# Binder substitutions at the interface with a DUF86 domain-containing protein

The target was a DUF86 domain-containing protein from Campylobacterota.

Target sequence: MYDKEIVIDLLHHMIDATEKILHRNRDICSIDDYLQDDNSLMLLDSICMQLIAIGEAVKKIDKETDKKLFKNYTTIPWREVAGMRDILSHHYFDLNAEVVYEVTTEHILNLQTVLKEILNDYP

Starting minibinder sequence: SPFREIARRLKERGKDSFLVQIMVRYLEKLIDKFENASGGEREMLRRMIENLIELIEKFIESLENN

All structures and binding effects below are model predictions, and experiments might show otherwise.

## Helix 2 and the central contact surface

The first variant carried p.Lys29Arg in binder helix 2, a substitution predicted to be neutral. Lys29 formed a salt bridge with target Glu98, and arginine kept it. Either long, positively charged side chain appeared to suit this acidic partner, and the starting design remained the parent.

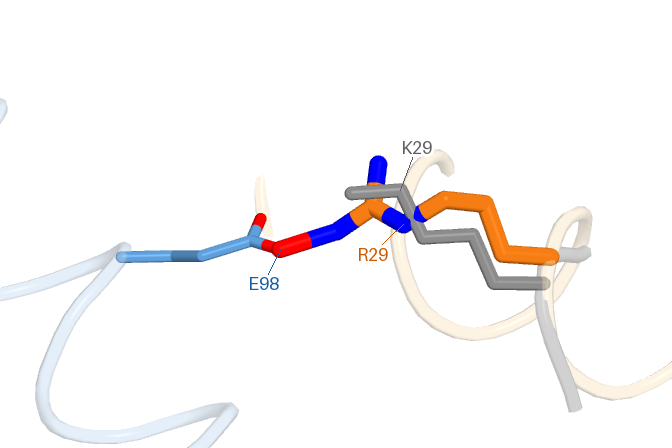
Close-up of p.Lys29Arg beside target Glu98, with the old side chain in gray, the new one in orange and target residues in blue. Throughout, dashed lines are the polar contacts of just the one model drawn; the text goes by what most predictions agree on, which may be fewer bonds.

Together, p.Leu19Tyr and p.Glu64Lys were predicted to weaken binding greatly. Binder Leu19 had rested against target Glu80, Met84 and Ile87, with its backbone hydrogen-bonded to Glu80, whereas binder Glu64 only grazed target Arg79. The variant could not be placed reliably on the target. Tyrosine may have been too bulky for the leucine site, and lysine may have been repelled by Arg79, but the two effects were not separated.

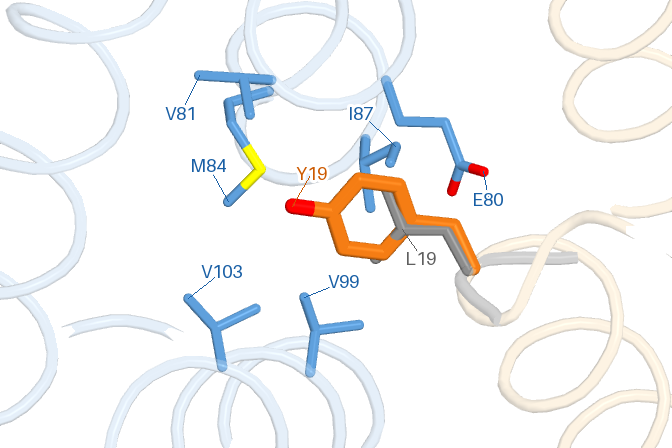
Close-up of p.Leu19Tyr with target Glu80, Met84, Ile87 and neighboring valines.

In helix 3, p.Phe59Asn was predicted to be deleterious. The phenylalanine ring had lain across target Glu80, Gly83 and Ile87, while asparagine made only marginal contact with Ile87. The backbone hydrogen bond from binder Leu19 to target Glu80 also disappeared. Glycine leaves open space on a helix surface, which a small polar residue probably covered less well than a ring.

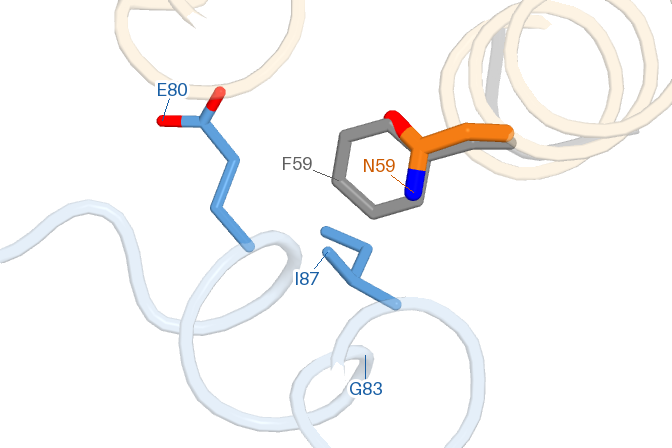
Close-up of p.Phe59Asn with target Glu80, Gly83 and Ile87.

The p.Ile22Trp variant was expected to be a much weaker binder. Ile22 had fitted against target Glu98, Val99 and Glu102, but with tryptophan no dependable binding mode emerged. The large indole ring probably could not be accommodated so close to the target helix.

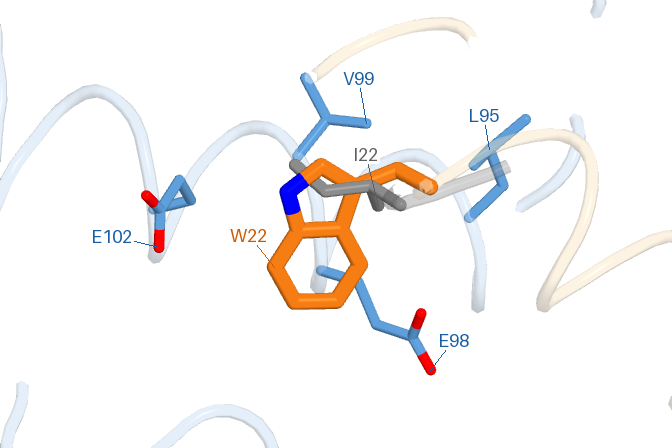
Close-up of p.Ile22Trp with target Leu95, Glu98, Val99 and Glu102.

Combining p.Phe18Met with p.Leu19Thr was predicted to weaken binding. Binder Phe18 had contacted target Glu80, Glu102, Val103 and His107, of which methionine retained only Glu102 and His107. Thr19 kept the backbone hydrogen bond to target Glu80 and added another bond to that residue, but gave up the leucine's packing, including that with Met84 and Ile87. Binder Arg25 also lost its salt bridge to target Glu98. The added polar contact apparently did not compensate for these losses.

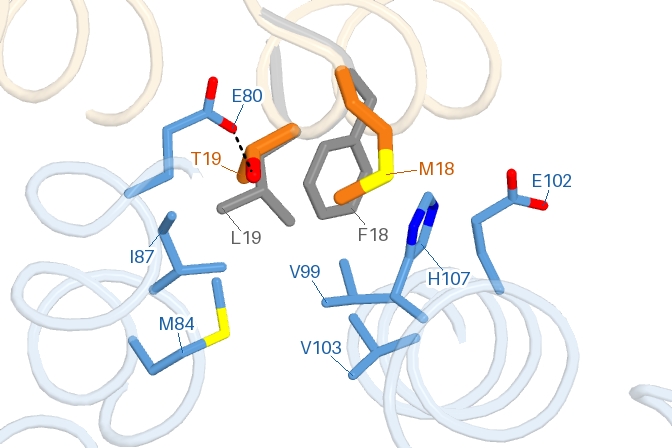
Close-up of p.Phe18Met and p.Leu19Thr with target Glu80, Met84, Ile87, Glu102, Val103 and His107.

On its own, p.Leu19Lys was predicted to be strongly deleterious. The modelled complex became too uncertain to assign contacts. Although target Glu80 offered an opposite charge nearby, the leucine had also covered Met84 and Ile87, and burying a charge against these nonpolar residues was probably costly. The starting design was still the parent.

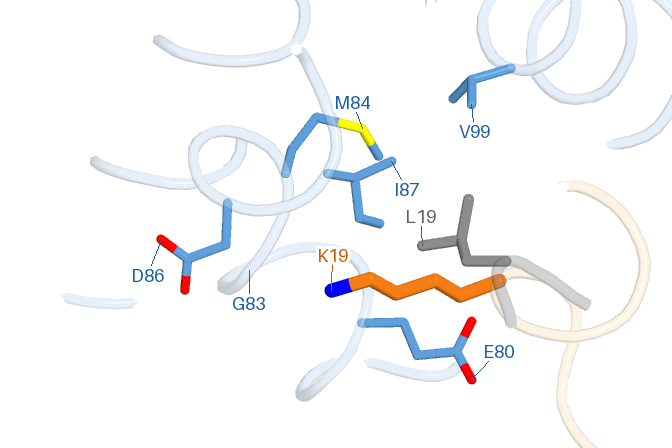
Close-up of p.Leu19Lys with target Glu80, Met84, Asp86 and Ile87.

## The end of helix 3 and target Arg79

The substitution p.Ser62Tyr was predicted to strengthen binding. Serine had offered only a backbone hydrogen bond to target Arg79. Tyrosine lay against target Arg79 and Gly83 and hydrogen-bonded to their backbones, suggesting that a ring with a polar tip suited the exposed main chain around the glycine. Elsewhere, binder Arg25 paired with target Glu102 in place of Glu98. This variant became the parent.

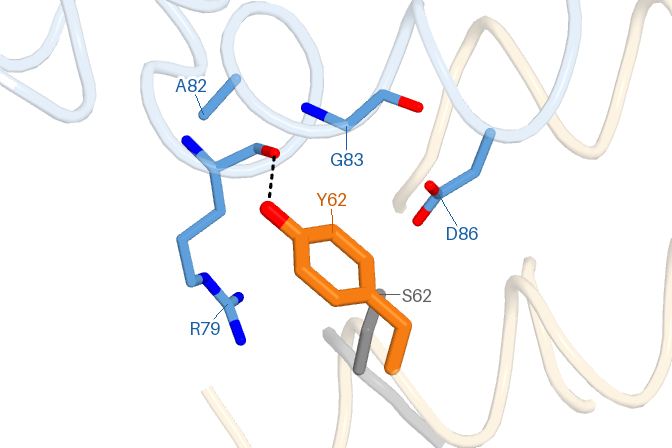
Close-up of p.Ser62Tyr with target Arg79, Ala82, Gly83 and Asp86.

A variant with p.Lys29His and p.Leu63Gln was expected to be a weaker binder than this new parent. The shorter, mostly uncharged histidine lost the salt bridge to target Glu98 and found no lasting replacement. Gln63 preserved the leucine's contacts with target Arg79 and Glu80 and added hydrogen bonds to their backbones, but binder Tyr62 lost its bond to the Arg79 backbone. Contacts along helix 2 also shifted, with binder Arg25 returning to target Glu98. Either substitution could have been responsible.

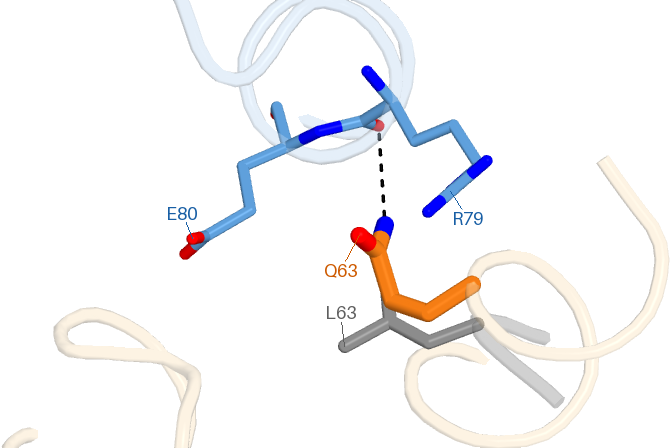
Close-up of p.Leu63Gln with target Arg79 and Glu80.

With p.Tyr62Val, binding was predicted to weaken. Like the original serine, valine made only a backbone hydrogen bond to target Arg79, and the ring's contacts with Arg79 and Gly83 were gone. Binder Phe18 also lost its contact with target Pro77 and its backbone bond to Glu80. A small nonpolar side chain apparently could not replace the tyrosine's reach and polar tip.

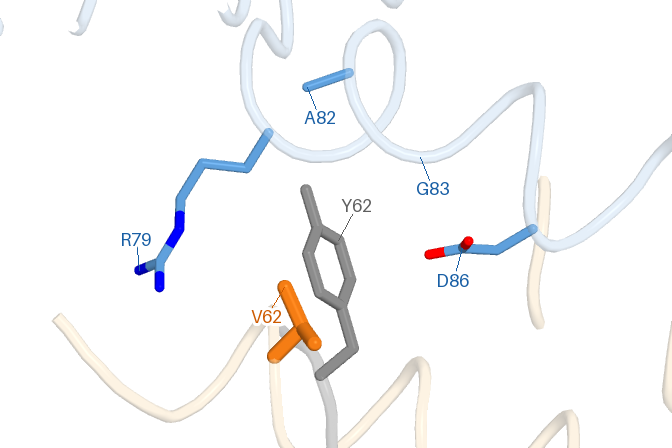
Close-up of p.Tyr62Val with target Arg79, Ala82, Gly83 and Asp86.

The pair p.Phe59Ala and p.Leu63Phe was predicted to weaken binding sharply. Ala59 no longer held contact with target Glu80, Gly83 or Ile87, while Phe63 merely reproduced the leucine's interactions with target Arg79 and Glu80. Binder Tyr62 also came away from Arg79. Removal of the ring at position 59 was a plausible cause, given the asparagine result, although Phe63 may have contributed.

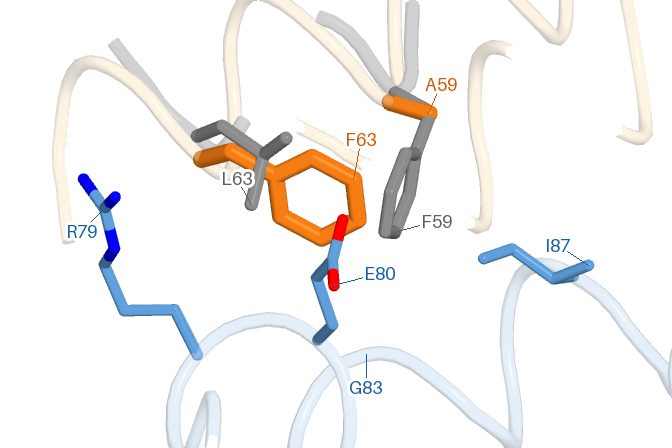
Close-up of p.Phe59Ala and p.Leu63Phe with target Arg79, Glu80, Gly83 and Ile87.

Removing a charge with p.Glu64Gln was predicted to be neutral. Glutamate had only brushed target Arg79, and glutamine made no persistent contact, so this position seemed to add little to the interface. The p.Ser62Tyr design remained the parent.

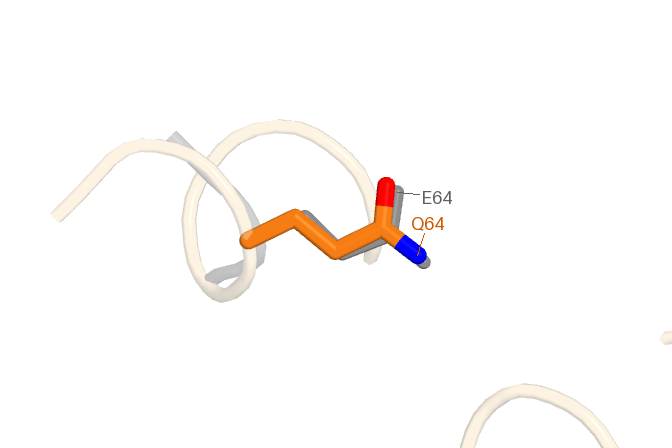
Close-up of p.Glu64Gln, with no target residue near enough to be drawn.

## The middle of helix 3 and the surrounding interface

The substitution p.Leu52Ile was predicted to be beneficial. Leucine had been in marginal contact with target Leu95, whereas isoleucine settled against Tyr92 in a target loop. The two side chains are equal in size, so the different branching probably brought nonpolar surface closer to the tyrosine ring. This variant, which retained Tyr62, became the parent.

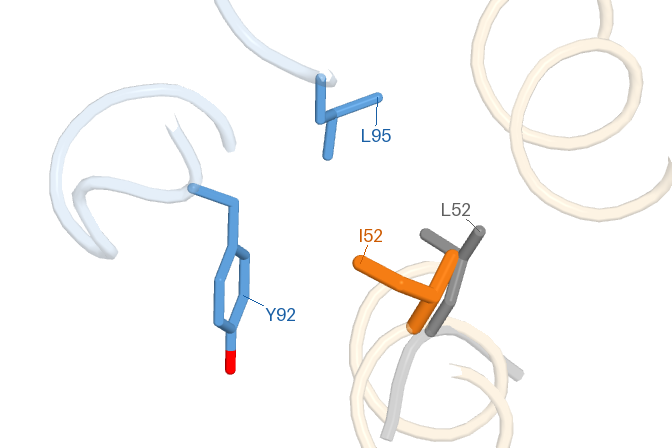
Close-up of p.Leu52Ile with target Tyr92 and Leu95.

Introducing p.Phe18Ser and p.Leu19Asn gave a variant expected to be a weaker binder. In the parent, Phe18 contacted target Pro77, Glu80, Val103 and His107 and made a backbone hydrogen bond to Glu80, but serine scarcely reached Glu80. Asn19 hydrogen-bonded to target Glu80 and still touched Ile87, while losing Met84. As with the earlier methionine and threonine pair, polar contact seemed a poor exchange for nonpolar coverage.

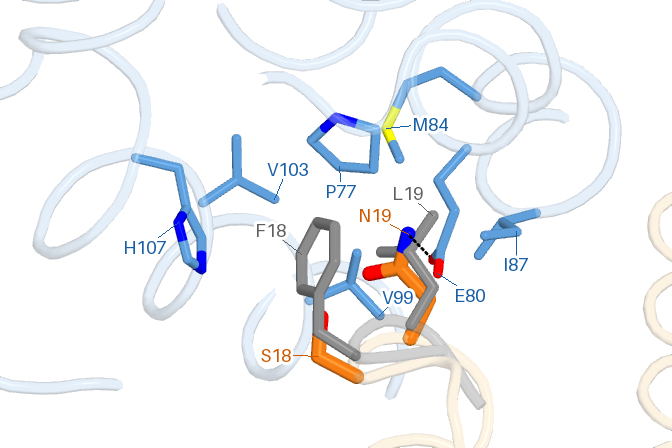
Close-up of p.Phe18Ser and p.Leu19Asn with target Pro77, Glu80, Met84, Ile87, Val103 and His107.

The combination of p.Tyr26Asn and p.Lys29Met was predicted to be deleterious. Binder Tyr26 had spanned target Asp94, Leu95 and Glu98. Asparagine kept the latter two and hydrogen-bonded to Glu98, but did not reach Asp94. Uncharged Met29 replaced the salt bridge to target Glu98 with a glancing contact. The loss of the ring, the charge or both may have outweighed the new hydrogen bond.

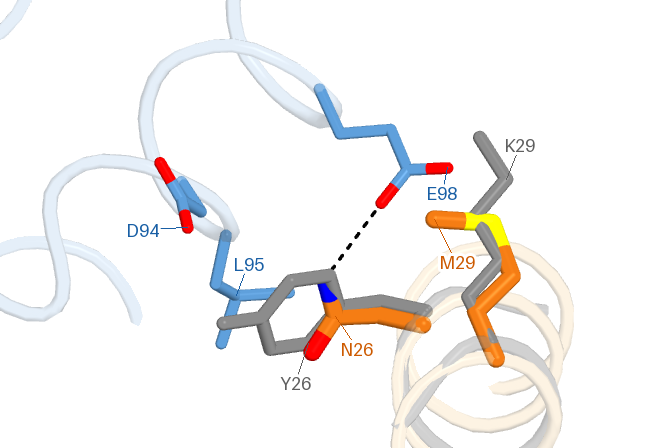
Close-up of p.Tyr26Asn and p.Lys29Met with target Asp94, Leu95 and Glu98.

Enlarging a ring with p.Phe59Trp was predicted to weaken binding. Tryptophan met the same target residues as phenylalanine: Glu80, Gly83 and Ile87. However, binder Leu19 lost contact with target Met84 and Ile87, and binder Tyr62 no longer lay against target Arg79. The extra bulk may have held its neighbors away from the target.

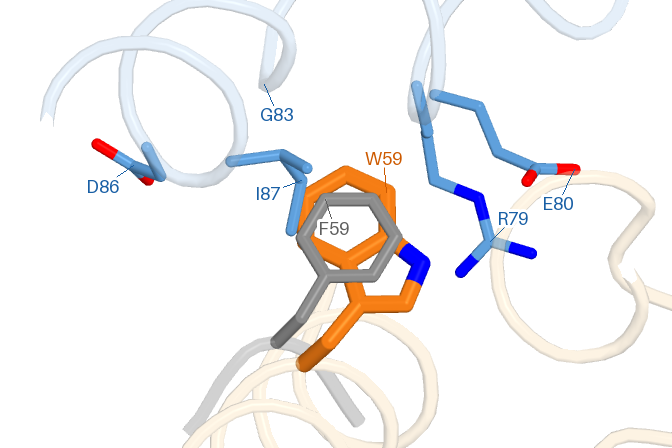
Close-up of p.Phe59Trp with target Arg79, Glu80, Gly83 and Ile87.

The variant carrying p.Ile22Val and p.Met48Leu was expected to be a stronger binder. Valine, though smaller, kept the isoleucine's contacts with target Glu98, Val99 and Glu102. Met48 had made no sustained contact, whereas Leu48 joined binder Ile52 against target Tyr92. Binder Phe18 also regained target Glu102. Fuller coverage of Tyr92 and a closer fit of helix 2 were both plausible explanations, and neither substitution was tested alone. Both were kept.

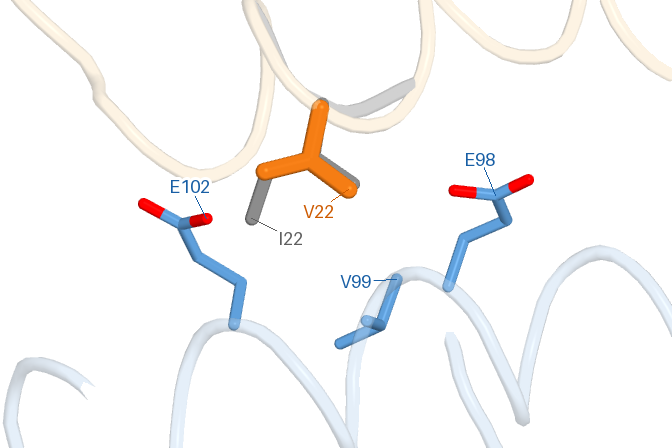
Close-up of p.Ile22Val with target Glu98, Val99 and Glu102.

## The resulting complex

The best design combined p.Ile22Val, p.Met48Leu, p.Leu52Ile and p.Ser62Tyr. It was expected to be a much stronger binder than the starting design, and its interface was modelled with confidence.

Final minibinder sequence: SPFREIARRLKERGKDSFLVQVMVRYLEKLIDKFENASGGEREMLRRLIENIIELIEKFIEYLENN

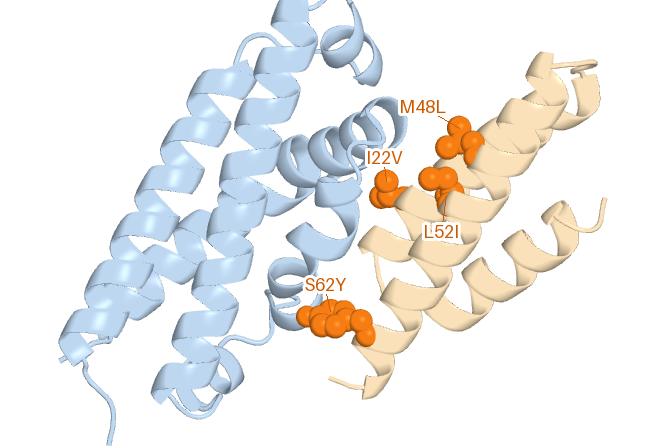
The whole final complex, with the target in pale blue, the binder in pale orange and side chains that differ from the start as orange spheres.

## What the predictions favored

The predictions favored a closely fitted nonpolar center, with binder Leu19 against target Met84 and Ile87, and Phe59 across target Glu80, Gly83 and Ile87. Both smaller and larger replacements for Phe59 fared worse. Position 22 suited a compact branched residue facing target Val99. Rings at binder positions 18 and 26 covered the target surfaces around His107 and Leu95, although they were replaced only alongside other substitutions. Binder Met23, Leu55 and Leu63 supplied further nonpolar contacts.

Toward the edges, the predictions favored tyrosine at binder position 62, against target Arg79 and Gly83, and branched nonpolar residues near target Tyr92, with direct support for Ile52 and paired support for Leu48. Either lysine or arginine served at position 29 opposite target Glu98, while the charge at position 64 appeared dispensable.

The changes to avoid were lysine at binder position 19, tryptophan at 22 or 59, and small side chains at 59 or 62. Every variant that gave up Leu19 or the positive charge at position 29 was predicted to bind more weakly, even when it gained hydrogen bonds.